# Reshaping a minibinder for a bacteriocin-protection protein

The target is a bacteriocin-protection protein from Acidobacteriota, or possibly one domain of it.

Target sequence: MILTDTFEPGTREAWRAWLQARHAESKGVWLVFLKQHTGQAALTYREALEEALCFGWIDGVRQRIDELRYAQRFTPRTPASRWSEVNKAIAASLEAQGRMRPAGLAWREAWSTPAPPAAPQGALPPEGFEAALQAHPVAWVNFMALPPSHQRRYLGWIGSAKREETRVKRVAEAVALLLENKRIGLGPGEVRK

The site combines a helical face, running from target Glu130 to Leu155, with a strand around Gly60 and nearby loops. The binder is a helical miniprotein of 63 residues.

Starting binder: ELSFEIYEELFEAFKRAVKRNREDIKKDPILREFYKRQFRYLIYTLSDNPEDYDFDEFLDEDD

Modelled complex:
Amino acid sequence: MILTDTFEPGTREAWRAWLQARHAESKGVWLVFLKQHTGQAALTYREALEEALCFGWIDGVRQRIDELRYAQRFTPRTPASRWSEVNKAIAASLEAQGRMRPAGLAWREAWSTPAPPAAPQGALPPEGFEAALQAHPVAWVNFMALPPSHQRRYLGWIGSAKREETRVKRVAEAVALLLENKRIGLGPGEVRK
Amino acid sequence: ELSFEIYEELFEAFKRAVKRNREDIKKDPILREFYKRQFRYLIYTLSDNPEDYDFDEFLDEDD
């Protein structure tokens, strides 16, 4: 995968300087790191996260580049941003140390005010196929490894059930087949001879 | 309950599936919506800013 908007700061100070110059205008950046096994990483992931939090930014997904490097997405927070308990604790510590910048302090209500835990996002109905796959990571991985024609067959077969009890049975059968990693030519609704 | 590393592994599997099946996903609305929901499911765990990630842009990226 080719990444756009990459930056390889090399040091904590270079990353901080980039944030000072760009945090208000940039929509995000892929920060390039040297992997720890190289012994030459002058900027750690934790240091980068701490600087990002100081400027109201947060990390996202990680992307492998090669044997020596990986990239981490960093983007500005928005009003829709969520706050993990780990990041709240880091932000509170940075504030106590006097390290938070004005852009980071704009978010201080998130870590200074007790709030109930956010409800899990993307919660699905218990009887749905997607919820069943997500409850069984092995089945989920095996489904994602199928050819698209086989994936479509499962979705079509389950989705065509007119009665809920039939759909529930089909979901249970699909998950059972996927947990066994049945690739021997049997599809959903087919009977073994 | 799953560790963050397991979700990262699921996202790697997801990326491989999109790369293999890109054209089939683009032309099948049922399959496309399914992949979009799985993308959202993974991103909601992997990022505090899930709304910054757009599956349609991800699907159109040149690998």

All structures here are computer models, and every binding outcome is a prediction drawn from them, not a measurement. Each variant is built on the current lead, initially the starting binder, and compared with it. Replacements are always in the binder.

## Arg37 to methionine

Q: What does methionine in place of Arg37 do?

A: The modelled interface deteriorates. In the binder's second helix, arginine forms a salt bridge with target Glu130. Methionine lies against target Glu130 and Pro125 but has no charge to offer. The binder shifts and its Gln38 loses a hydrogen bond to that glutamate, suggesting that the charge pair helps hold this region in position.

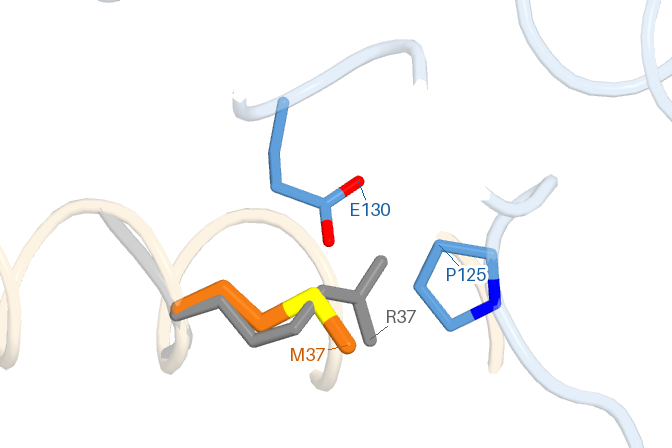
Arg37 to methionine near target Pro125 and Glu130, with the old side chain gray, the new one orange and target residues blue. Here and below, any dashes link polar atoms that lie close in one sampled model; the text counts only contacts that most of the models share.

## Leu31 to tyrosine

Q: How does tyrosine fare in place of Leu31?

A: The modelled interface holds level. This second-helix leucine touches target Pro148, while tyrosine also reaches Arg152 and Leu155 and hydrogen-bonds to Gln151. However, the binder moves and loses contacts with target Val61 and Gln63, which may offset the gains.

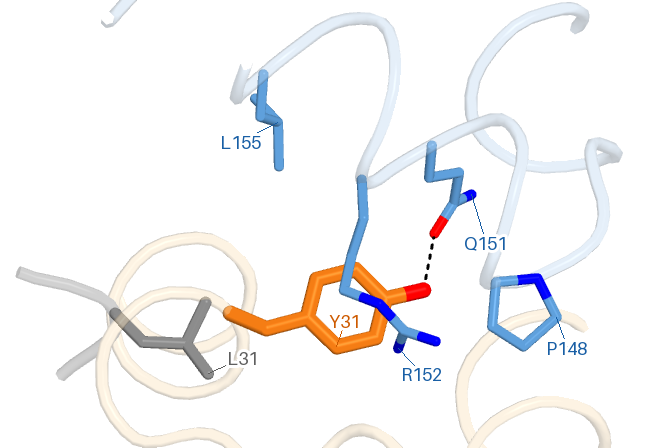
Leu31 to tyrosine, with target Pro148, Gln151, Arg152 and Leu155.

## Gln38 to valine

Q: What happens with valine in place of Gln38?

A: The modelled interface deteriorates. From the second helix, glutamine hydrogen-bonds to target Glu130, Gln134 and Trp140. Valine only rests against the tryptophan, and the binder shifts. A short, nonpolar side chain seems poorly suited to these polar partners.

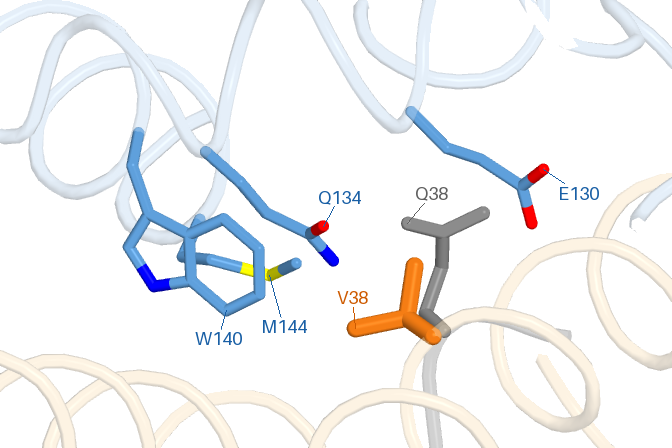
Gln38 to valine, with target Glu130, Gln134, Trp140 and Met144.

## Ser47 to threonine

Q: What comes of threonine in place of Ser47?

A: The modelled interface improves, and this variant becomes the current lead. In the loop after the second helix, serine hydrogen-bonds through its backbone to target Arg82. Threonine instead bonds to the backbone of target Asp59 and sits against Gly60. Keeping a hydroxyl while adding a methyl plausibly helps it fit the strand.

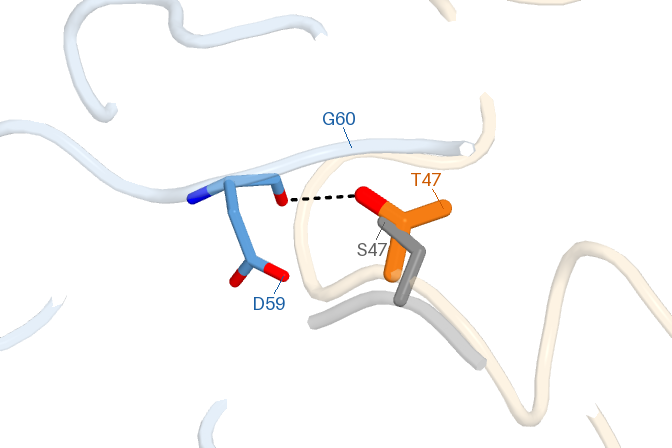
Ser47 to threonine beside target Asp59 and Gly60.

## Lys15 to leucine, Phe34 to isoleucine, Gln38 to histidine

Q: What about leucine in place of Lys15, isoleucine in place of Phe34 and histidine in place of Gln38?

A: The modelled interface deteriorates sharply, and the binder can no longer be placed reliably. In the lead, Lys15 bonds to the backbone of target Arg62, Phe34 nestles among target Glu130, Leu133, Phe143 and Leu155, and Gln38 supplies its hydrogen bonds. Disturbing both the aromatic packing and the polar network may be too much, but no single replacement can be blamed.

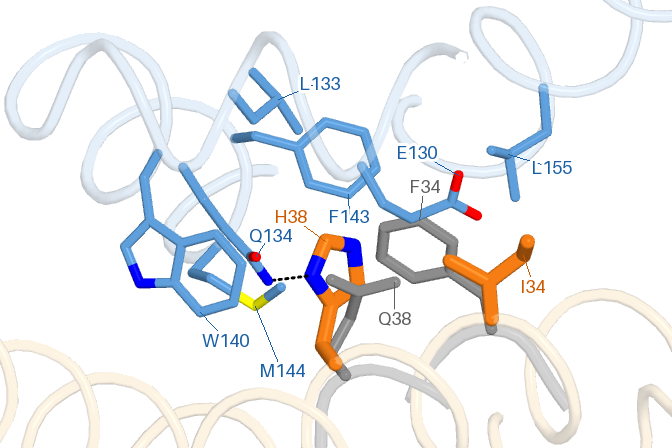
Gln38 to histidine and Phe34 to isoleucine, with target Glu130, Leu133, Gln134, Trp140, Phe143 and Leu155.

## Phe4 to arginine

Q: Does arginine in place of Phe4 matter?

A: The modelled interface is essentially unchanged. Phenylalanine, early in the first helix, has no lasting contact with the target. Arginine gains a salt bridge to target Asp59 and a hydrogen bond to Tyr45, and the contacts do not explain why these bring no benefit.

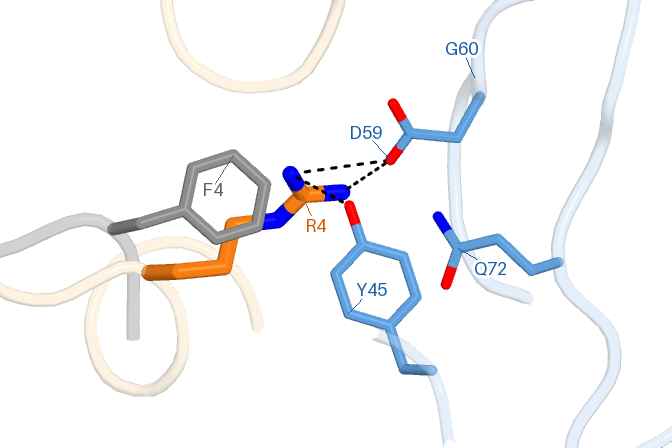
Phe4 to arginine near target Tyr45 and Asp59.

## Leu10 to phenylalanine, Asp24 and Asp28 to glutamate

Q: How does the binder take phenylalanine in place of Leu10, with glutamate in place of both Asp24 and Asp28?

A: The modelled interface deteriorates. Phenylalanine keeps leucine's contact with target Trp140 and adds Pro137 and Val141. The glutamates preserve the contact with target Pro148 and the salt bridge to Arg152, but binder Leu31 loses touch with Pro148. Three larger side chains might crowd the fit, though the cause is unclear.

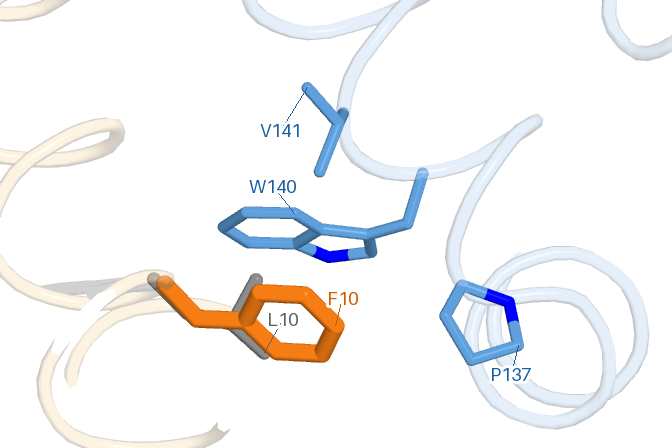
Leu10 to phenylalanine, with target Pro137, Trp140 and Val141.

## Phe4 to arginine, Ile6 to glutamate, Tyr41 to tryptophan

Q: What follows from arginine in place of Phe4, glutamate in place of Ile6 and tryptophan in place of Tyr41?

A: The modelled interface stays about level. Arginine again pairs with target Asp59, while glutamate gives up isoleucine's contact with target Pro137. In the second helix, tryptophan keeps tyrosine's contact with target Gln134 and extends to Trp140. Gains and losses may cancel.

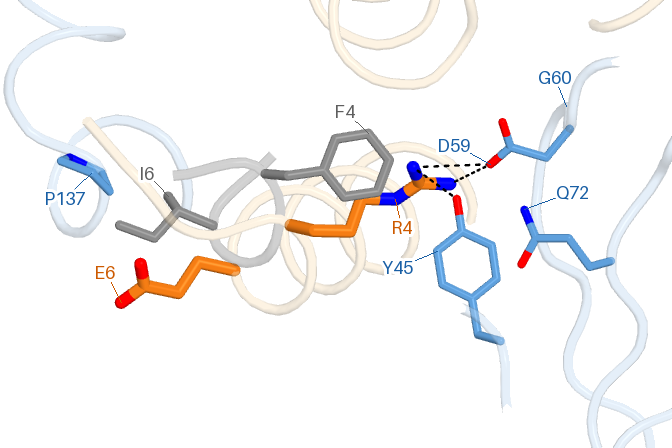
Phe4 to arginine and Ile6 to glutamate, with target Tyr45, Asp59 and Pro137.

## Glu8 to glutamine, Tyr41 to tryptophan, Asp48 to asparagine

Q: And glutamine in place of Glu8, tryptophan in place of Tyr41 and asparagine in place of Asp48?

A: The modelled interface improves, and all three replacements join Thr47 in the current lead. Tryptophan again spans target Gln134 and Trp140. Glutamine only grazes target Arg62, where glutamate had a salt bridge. In the loop, asparagine gives up aspartate's whole network, including a salt bridge to target Arg77 and hydrogen bonds to Arg82, Ser84 and Asn87.

The broader aromatic ring may help, as may removing charges that are costly to strip of water. The contacts alone do not explain the gain, and no replacement can claim it individually.

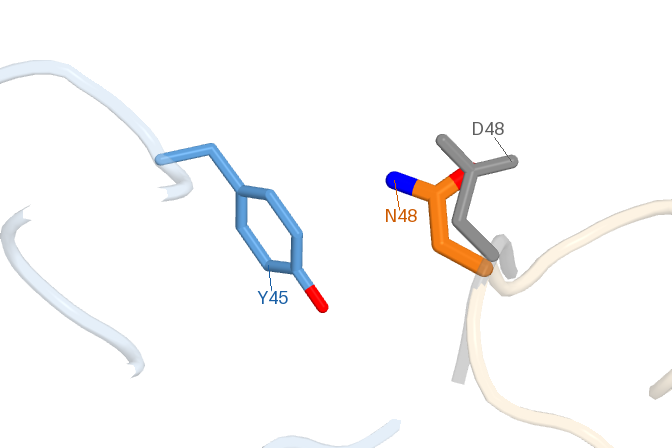
Asp48 to asparagine, shown with target Tyr45.

## Gln8 to leucine, Arg20 to tyrosine, Tyr35 to serine

Q: What is the effect of leucine in place of Gln8, tyrosine in place of Arg20 and serine in place of Tyr35?

A: The modelled interface deteriorates. Leucine merely brushes the target strand. Position 20 loses its hydrogen bond to the backbone of target Met144, and position 35 loses both its packing on Met144 and its bond to Gln151. Releasing two holds on the same patch is a plausible cause.

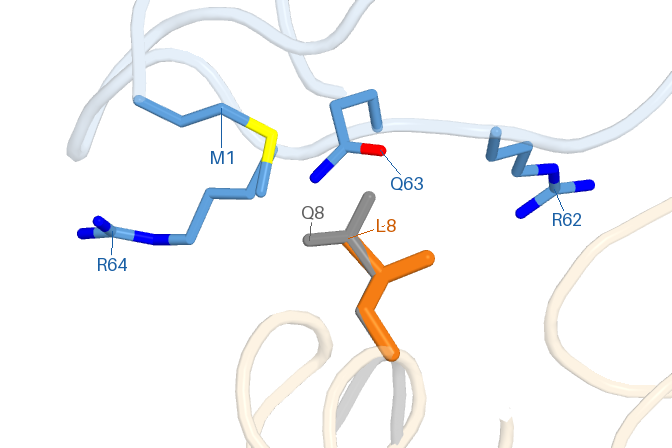
Gln8 to leucine near target Met1, Arg62, Gln63 and Arg64.

## Gln8 to asparagine

Q: What does asparagine do in place of Gln8?

A: Little changes in the modelled interface. Both amides only skim target Arg62 from the first helix, so shortening the side chain probably sacrifices little.

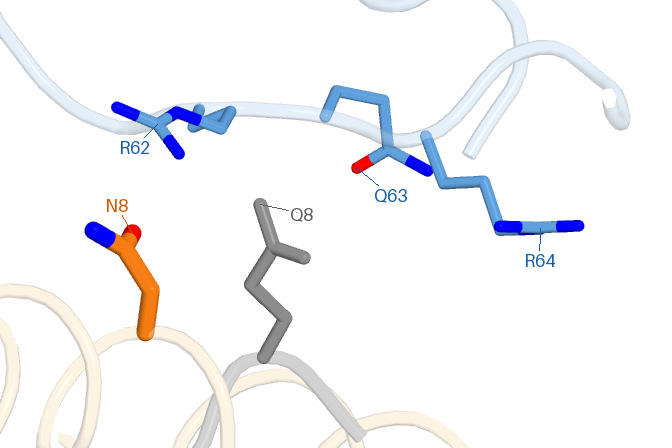
Gln8 to asparagine beside target Arg62, Gln63 and Arg64.

## Ile30 to arginine

Q: How does arginine fare in place of Ile30?

A: The modelled interface neither gains nor loses appreciably. Isoleucine, early in the second helix, lies against target Arg152 and Leu155, whereas arginine hardly reaches Leu155 and Gly156. A new salt bridge from binder Asp24 to target Arg152 may compensate.

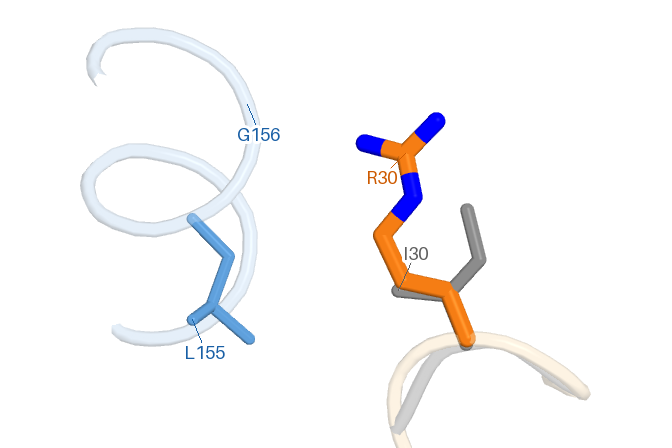
Ile30 to arginine near target Leu155 and Gly156.

## Ile30 to leucine

Q: What about leucine in place of Ile30?

A: The modelled interface holds steady. Leucine keeps the hydrophobic contact with target Leu155 and lets go of Arg152, which binder Asp28 now leans on. This position appears tolerant of both shape and charge.

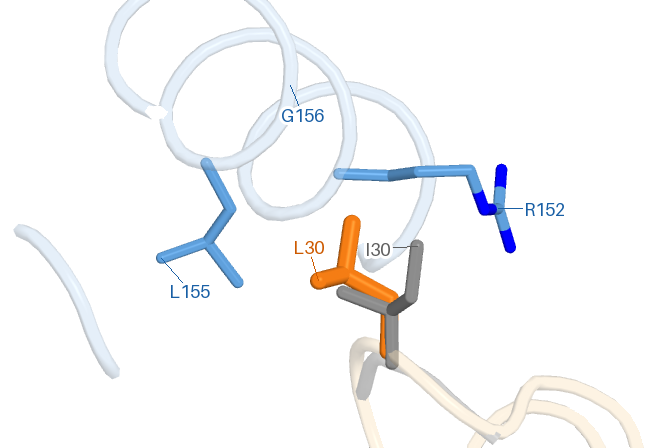
Ile30 to leucine, with target Arg152, Leu155 and Gly156.

## Tyr35 to asparagine, Arg40 and Tyr53 to histidine

Q: What happens with asparagine in place of Tyr35 and histidine in place of both Arg40 and Tyr53?

A: The modelled interface is much the same. Asparagine loses the bond to target Gln151 and scarcely meets Met144, while His40 drops a faint contact with target Gly122. In the loop, His53 turns a glancing contact into packing on target Gly60 and a bond to the Asp59 backbone. That may offset the losses, or Tyr35 may simply be dispensable.

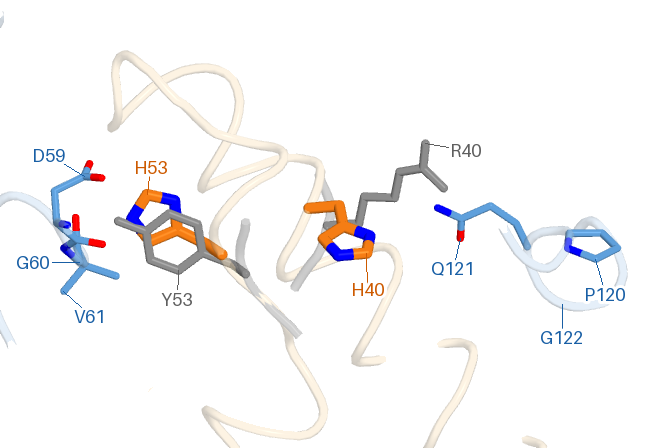
Tyr53 and Arg40 to histidine, with target Asp59, Gly60, Val61 and Gly122.

## Leu10 to isoleucine, Asn21 and Trp41 to leucine

Q: What comes of isoleucine in place of Leu10 and leucine in place of both Asn21 and Trp41?

A: The modelled interface deteriorates markedly. Positions 10 and 21 keep their respective target partners, Trp140 and Pro148. Leu41, however, leaves target Trp140 and lies against Glu130, Ala131 and Gln134. Binder Leu42 also loses Trp140, and binder Gln38 its bond to Glu130. Losing the large ring could unsettle this cluster, although the other replacements may contribute.

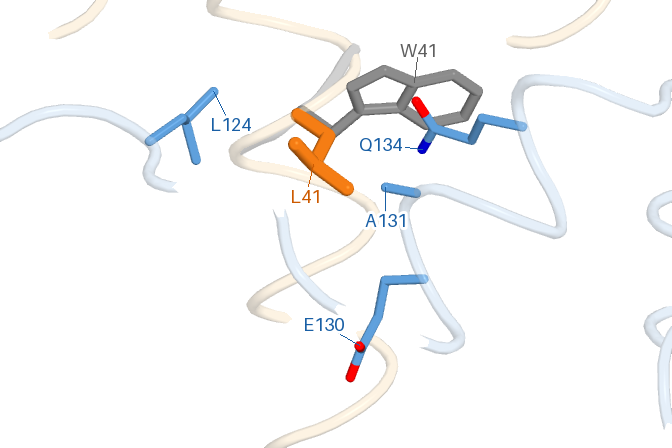
Trp41 to leucine, with target Leu124, Glu130, Ala131 and Gln134.

## Leu2 to phenylalanine, Ile30 to leucine, Asn49 to serine

Q: How do phenylalanine in place of Leu2, leucine in place of Ile30 and serine in place of Asn49 fare together?

A: The modelled interface shows no clear change. Near the binder's tip, phenylalanine adds target Ala135 to the existing Pro137 contact. Leu30 again meets target Leu155, and serine drops a faint loop contact with target Ile58. These look like minor adjustments at the rim.

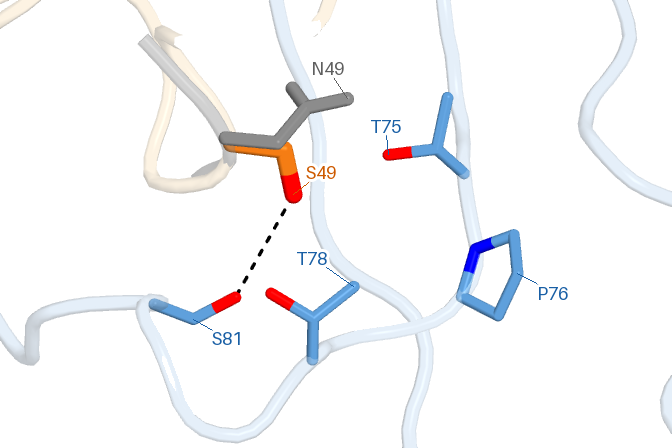
Asn49 to serine, shown with target Thr75, Pro76, Thr78 and Ser81.

## Glu12 to isoleucine

Q: What does isoleucine in place of Glu12 do?

A: The modelled interface comes out about even. This first-helix glutamate only grazes target Gln63, and isoleucine makes no lasting contact. The binder shifts, trading target Gly122 and Ala123 for Pro125, apparently at little cost.

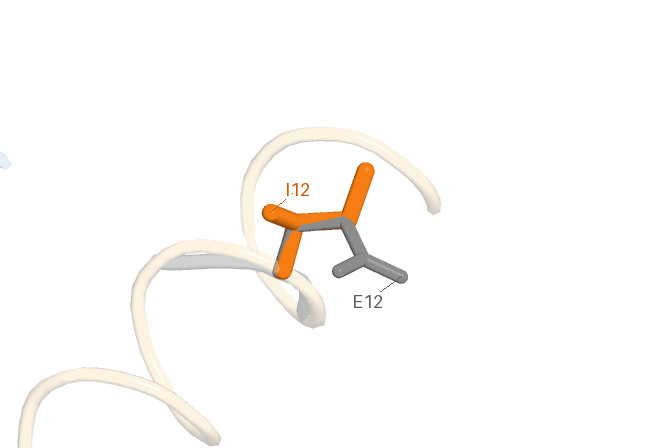
Glu12 to isoleucine, with no target residue close enough to be drawn.

## The final design

The best design carries Gln8, Trp41, Thr47 and Asn48. Its interface is confidently modelled and predicted to be far better than the starting one.

Final binder: ELSFEIYQELFEAFKRAVKRNREDIKKDPILREFYKRQFRWLIYTLTNNPEDYDFDEFLDEDD

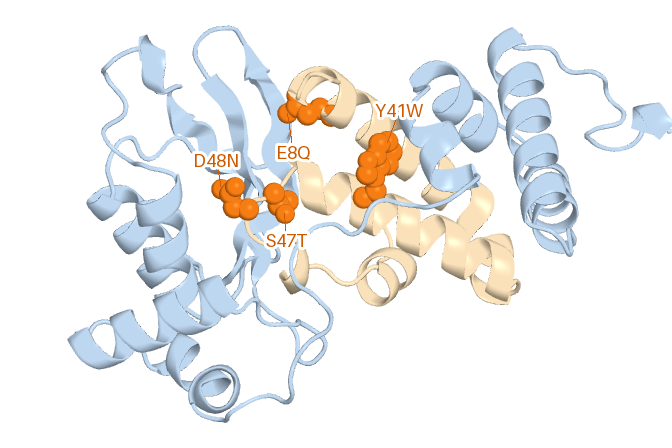
The final complex, with the target pale blue, the binder pale orange and side chains that differ from the start as orange spheres.

## What this target wants

The predictions favor hydrophobic cover for target Trp140 and Met144, supplied by binder Leu10, Phe14, Ala17, Trp41 and Leu42, with Phe34 against target Leu133, Phe143 and Leu155. Keeping large aromatics at binder positions 34 and 41 looks prudent, although both were shrunk only alongside other replacements.

The clearest evidence favors arginine at binder position 37 for target Glu130, glutamine at 38 for its hydrogen bonds, and threonine at 47 against the strand. Binder Arg20 and Asp28 add polar links to the target's Met144 backbone and Arg152. Binder positions 4, 12 and 30 look tolerant, and neutral amides serve at 8 and 48.

The models argue against nonpolar replacements at binder positions 37 and 38, and against giving up the contacts of 20 and 35 together. Extra contacts or salt bridges alone do not ensure a better predicted interface.